# A helical minibinder against a Vibrio Imm11 family protein

The starting design is a 94-residue minibinder that rests its first and third helices against an Imm11 family protein from Vibrio. Nothing here has been assayed: the structures and all effects on binding are computed.

Target sequence: MMYYVLTEFYYKDIYFSYSDRNEFDYLDAQQGKVEENKELLYEIEEIDGKIGCYDILPTLGLPLVSKKFVEKFMYLLGEEIVTFPACIIDNKGNVNRNFLAIYVVNCYKCIELNKSSVKYKTYRSGIKSMRIVDLYLDSEKVGTSSIFRLKEKNGYTIVTKEFKDKCGSFNGLHFQEINL

Starting binder: GDDDPFAPQRNPELRELFLRRRQRAEAELVLRLARKAWREKNGLEDDTPENQARFMQEMFADPDNPDEPFTFDSIEDEDEALEYALLALELLKQ

Helix 1 runs past the target's Phe9, Tyr15, Leu60 and Tyr26, forming salt bridges to its Asp13 and Asp20. Helix 3 meets the target's Tyr123, Ile127 and Ser129 and extends to its Leu27. The binder's N-terminal loop lies by target Tyr11 and Asn171.

## 1. D4V

The D4V variant is predicted to bind about as tightly as the starting design. In the binder's N-terminal loop, Asp4 grazes target Tyr11, whereas valine rests against target Asn171. Neighbouring contacts shift, with binder Phe6 leaving Asn171 and Pro5 trading its backbone hydrogen bond to target Tyr54 for packing against Tyr11. Gains and losses may cancel, and the start remains the current lead.

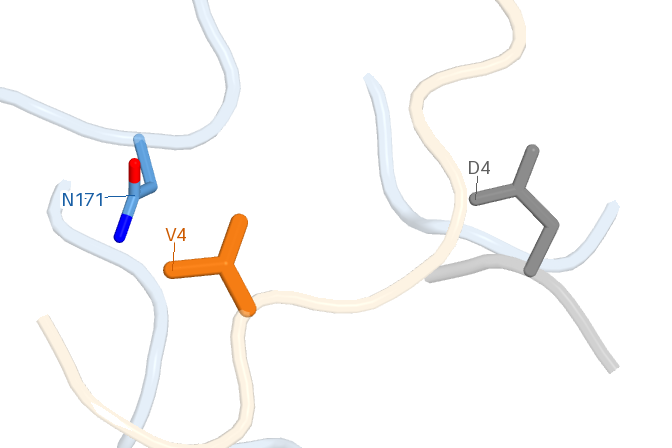
D4V near target Asn171, with the old binder laid onto the new pose, the old side chain gray, the new one orange and the target blue. Only one of the repeated predictions is pictured each time, with dashes for its possible hydrogen bonds; a bond that most other predictions lack is treated as absent in the text.

## 2. E83F

The predicted effect of E83F on binding is neutral. On binder helix 3, Glu83 touches target Ser129 and pairs with target Lys153. Phenylalanine gives up the salt bridge but covers the target strand from Ile127 to Ser129, apparently an even exchange. Glutamate stays.

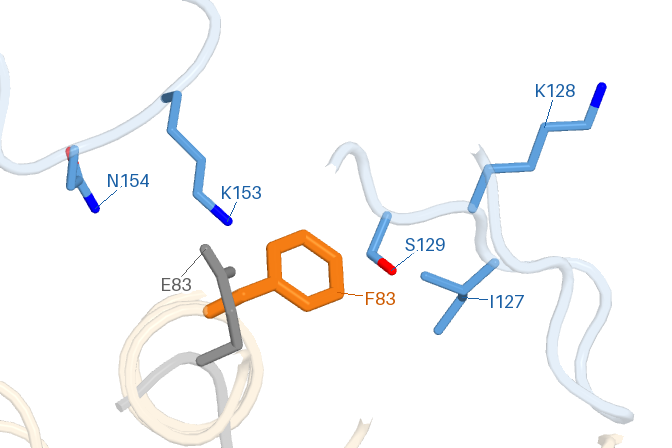
E83F with target Ile127, Lys128, Ser129, Lys153 and Asn154.

## 3. D2E

D2E is not expected to move binding. Binder Asp2 only brushes target Tyr11 and Lys50, and glutamate brushes Tyr11 alone. The longer side chain keeps the charge and finds no new partner, and the change is dropped.

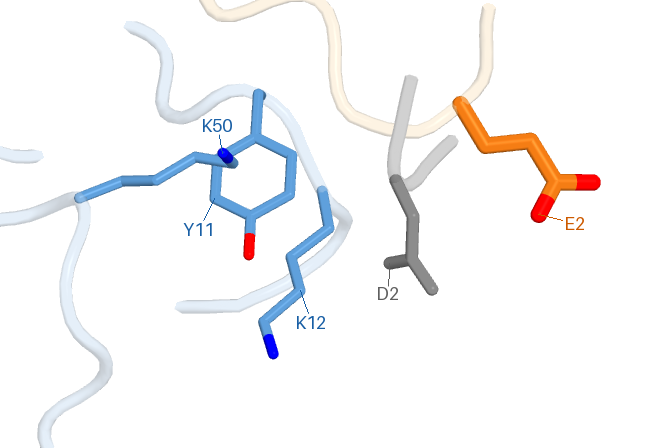
D2E with target Tyr11, Lys12 and Lys50.

## 4. I75F

The I75F variant is predicted to bind more tightly than the current lead and replaces it. Neither side chain at this binder loop position holds a steady contact with the target, and binder Glu68 loses its salt bridge to target Arg124. The contacts do not explain the gain.

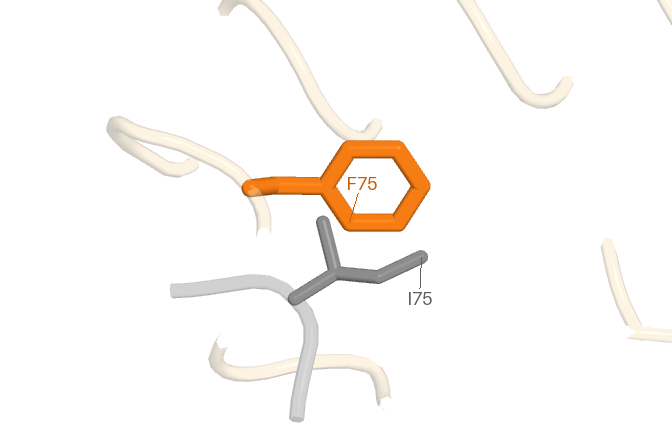
I75F, with no target residue near enough to be drawn.

## 5. E58D

The computed effect of E58D is neutral, so the current lead carries I75F alone. On binder helix 2, Glu58 skims target Arg124, while the shorter aspartate has no lasting target contact. Elsewhere, binder Phe70 settles against target Tyr123 without evident benefit.

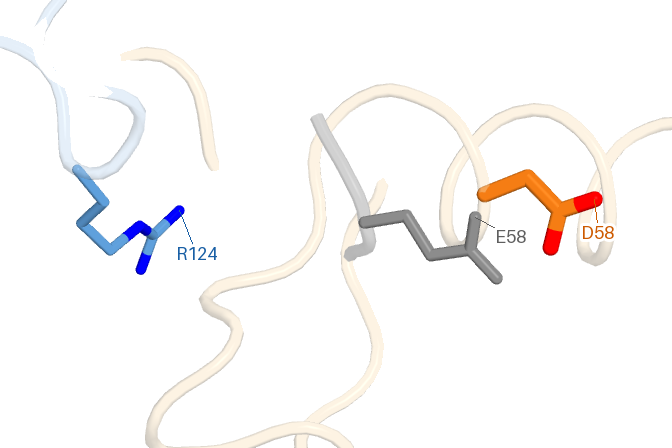
E58D with target Arg124.

## 6. D3N

D3N leaves predicted binding where it is and is not kept. Binder Asp3 lies against target Lys50, whereas the uncharged asparagine only grazes that lysine and target Tyr11. This contact near the chain end probably contributes little.

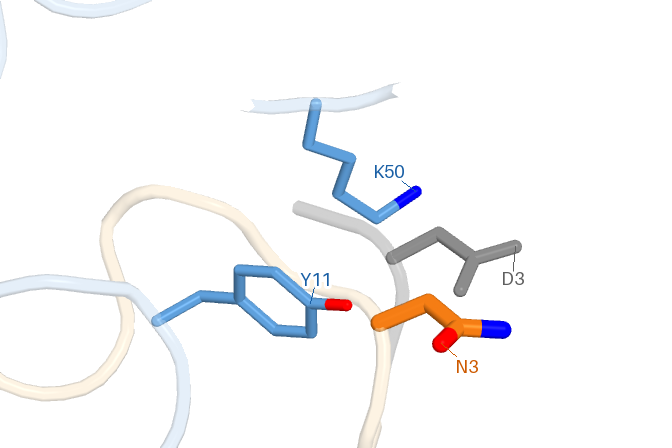
D3N with target Tyr11 and Lys50.

## 7. R15I

The R15I variant is modelled to bind about as well as the current lead. On binder helix 1, isoleucine preserves the packing of Arg15 against target Phe9 and His174 but cannot hydrogen-bond to the histidine. Binder Phe18 and Leu19 lose contact with Phe9, while binder Arg22 gains a salt bridge to target Glu8, which may compensate. Arg15 stays.

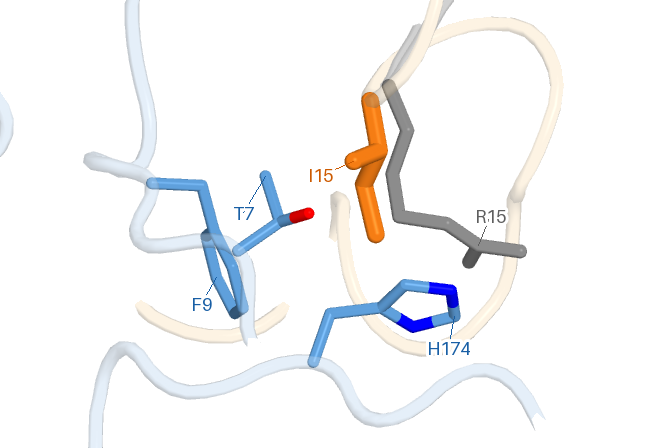
R15I with target Thr7, Phe9 and His174.

## 8. E26L

E26L has a neutral effect on predicted binding. Glu26, on binder helix 1, packs against target Tyr26 and hydrogen-bonds to it. Leucine loses the bond but touches both Tyr26 and target Leu60, while some neighbouring packing lapses. The site seems to accept either chemistry, and glutamate is retained.

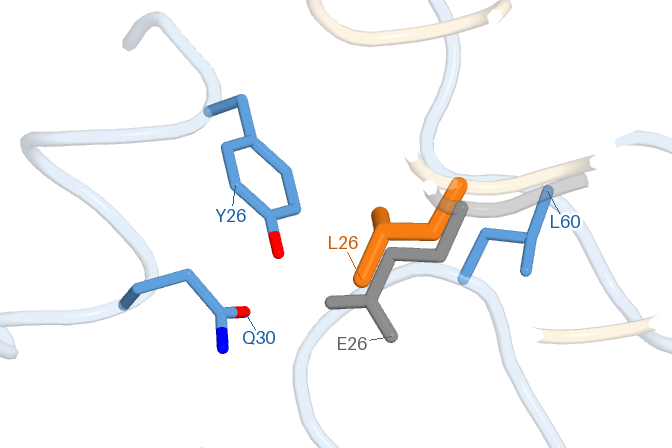
E26L with target Tyr26, Gln30 and Leu60.

## 9. R22S

R22S makes no clear difference to computed binding. On binder helix 1, Arg22 hydrogen-bonds to the backbone of target Glu8 and lies against the target's Tyr15 and Pro58. The small serine keeps only the Tyr15 contact, though a new bond from binder Glu26 to the backbone of target Gly61 may offset the loss. The current lead stands.

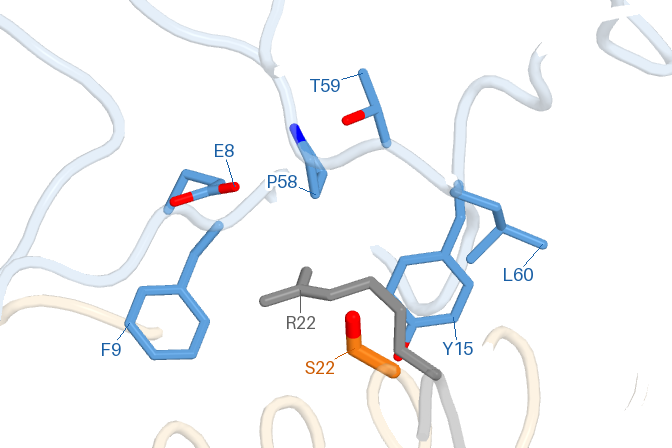
R22S with target Glu8, Phe9, Tyr15, Pro58, Thr59 and Leu60.

## 10. L29Y

The L29Y variant is predicted to bind more tightly than the current lead. On binder helix 1, Leu29 touches target Tyr26 and Leu60. Tyrosine gives up Leu60, stays against Tyr26 and adds a hydrogen bond to target Asp20. A ring tipped with a hydroxyl plausibly suits this spot, where an aromatic surface adjoins an acid. Binder Arg22 also gains a salt bridge to target Glu8 and a bond to the backbone of target Thr59, which may contribute. The current lead becomes I75F+L29Y.

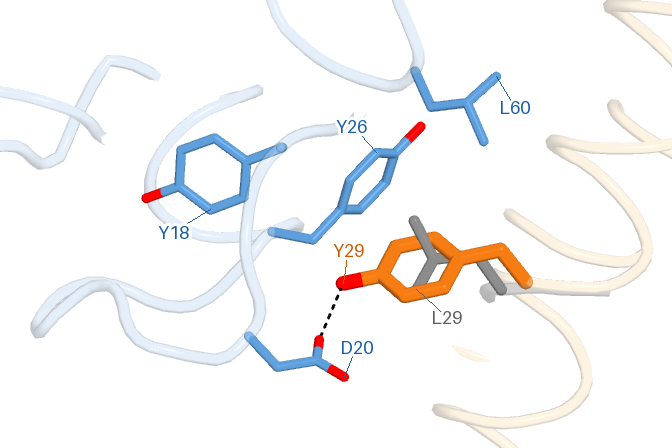
L29Y with target Tyr18, Asp20, Tyr26 and Leu60.

## 11. Y84A

The predicted effect of Y84A on binding is favorable, and the change is carried forward. Before this step, Tyr84 on binder helix 3 packs against target Tyr123 and Ser129 and hydrogen-bonds to both. Alanine retains only the packing with Tyr123. However, binder Phe75 now reaches Tyr123, binder Glu80 bonds to Ser129, and binder Glu83 rests against that serine. Removing the bulky ring probably lets its neighbours fit the target strands better.

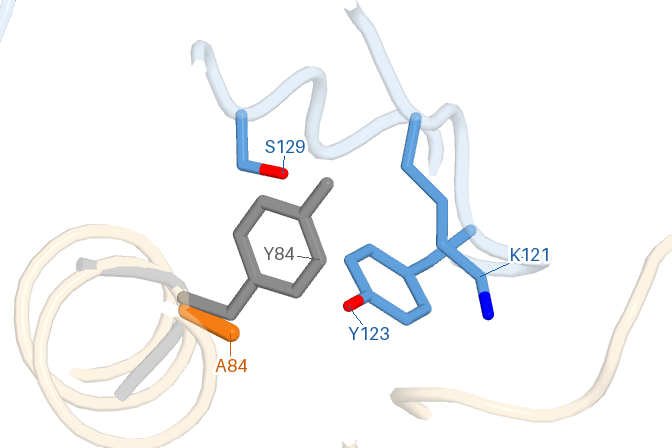
Y84A with target Lys121, Tyr123 and Ser129.

## 12. R22H

R22H is not predicted to shift binding and is set aside. Histidine loses the salt bridge and hydrogen bond that binder Arg22 makes with target Glu8. It still touches the target's Tyr15 and Pro58, and forms hydrogen bonds with its Tyr15 and Thr59. Since serine is also tolerated, arginine's length and charge seem dispensable here.

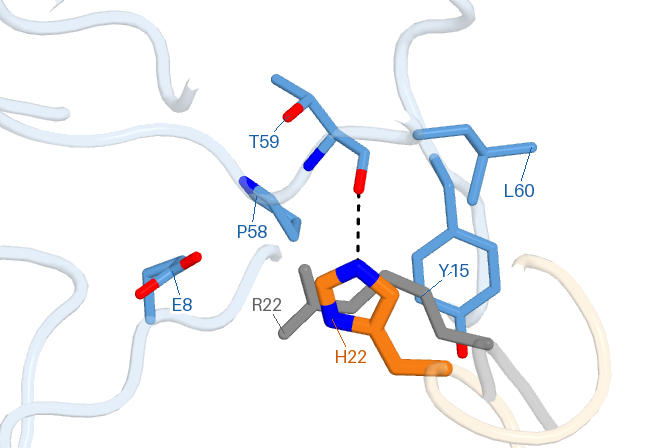
R22H with target Glu8, Tyr15, Pro58, Thr59 and Leu60.

## 13. L86R

The L86R variant is expected to bind about as tightly as the current lead. On binder helix 3, Leu86 sits against target Tyr26 and Asn154, and arginine hydrogen-bonds to both. Binder Glu83 meanwhile leaves Asn154 for target Met130 and Lys153, suggesting that polar contacts are merely redistributed. Leucine stays.

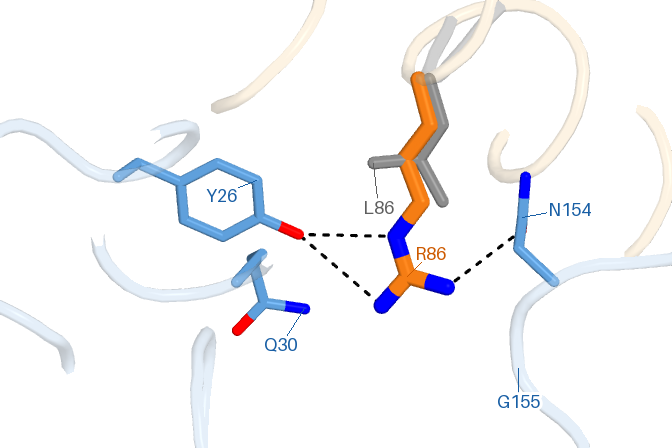
L86R with target Tyr26, Gln30, Asn154 and Gly155.

## 14. E76Q

The modelled effect of E76Q is neutral. Glu76, in a binder loop, forms a salt bridge with target Arg131, and glutamine keeps the packing without the charge pairing. The bridge appears to add little, and the change is not adopted.

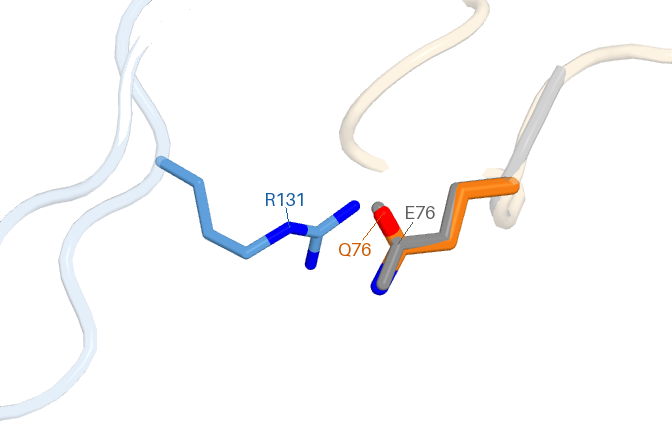
E76Q with target Arg131.

## 15. R32M

R32M leaves predicted binding much the same and is not kept. Arg32 on binder helix 1 pairs with target Asp20, while methionine finds no steady partner. Salt bridges often barely repay the cost of shedding water, which may be the case here.

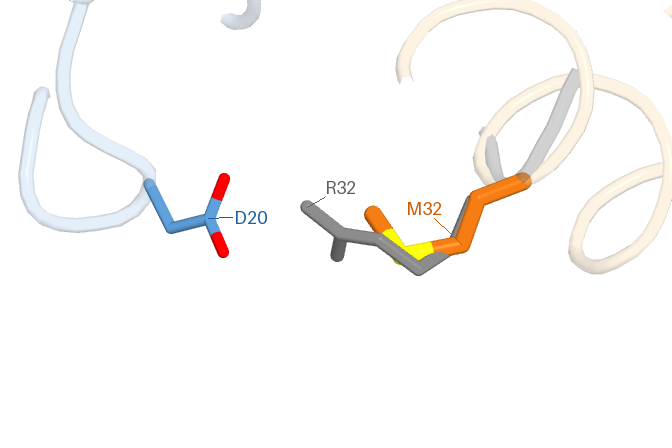
R32M with target Asp20.

## What the target asks of a binder

The best design of the series is L29Y+I75F+Y84A. It is predicted to bind far better than the start, and its interface is modelled with confidence.

Final binder: GDDDPFAPQRNPELRELFLRRRQRAEAEYVLRLARKAWREKNGLEDDTPENQARFMQEMFADPDNPDEPFTFDSFEDEDEALEAALLALELLKQ

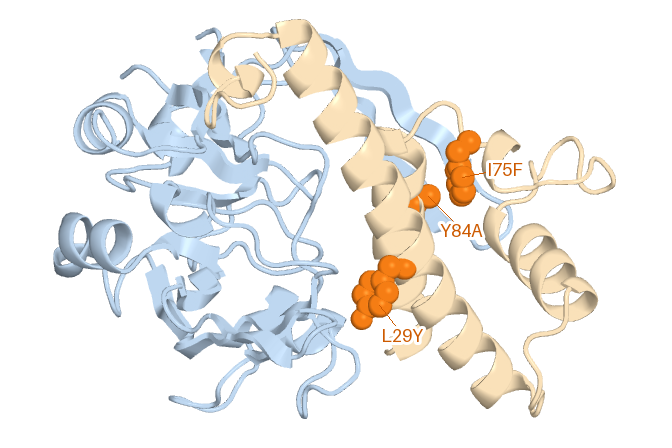
The final complex, with the target pale blue, the binder pale orange and the side chains changed by L29Y+I75F+Y84A as orange spheres.

The predictions favor a binder that covers two main patches. Around target Tyr26 and Leu60, binder positions 25, 26, 29, 30, 33, 86 and 89 supply mostly hydrophobic packing. Tyrosine is preferred to leucine at 29, probably because it also reaches target Asp20.

Around target Tyr123, Ile127 and Ser129, the binder places Phe60, Phe70, Phe75, Leu87 and Leu91, with Glu80 providing hydrogen bonds. Here the predictions favor alanine at 84 and phenylalanine at 75, although the latter's advantage appears before it makes steady target contact.

Binder positions 15, 22, 26, 32, 76, 83 and 86 tolerate the alternatives tried, and changes at 2 to 4 and 58 bring no predicted gain. No step is plainly harmful, so the cautions are modest: the predictions argue against a bulky tyrosine at 84, and against judging a side chain by its own hydrogen bonds or salt bridges without considering how its neighbours fit.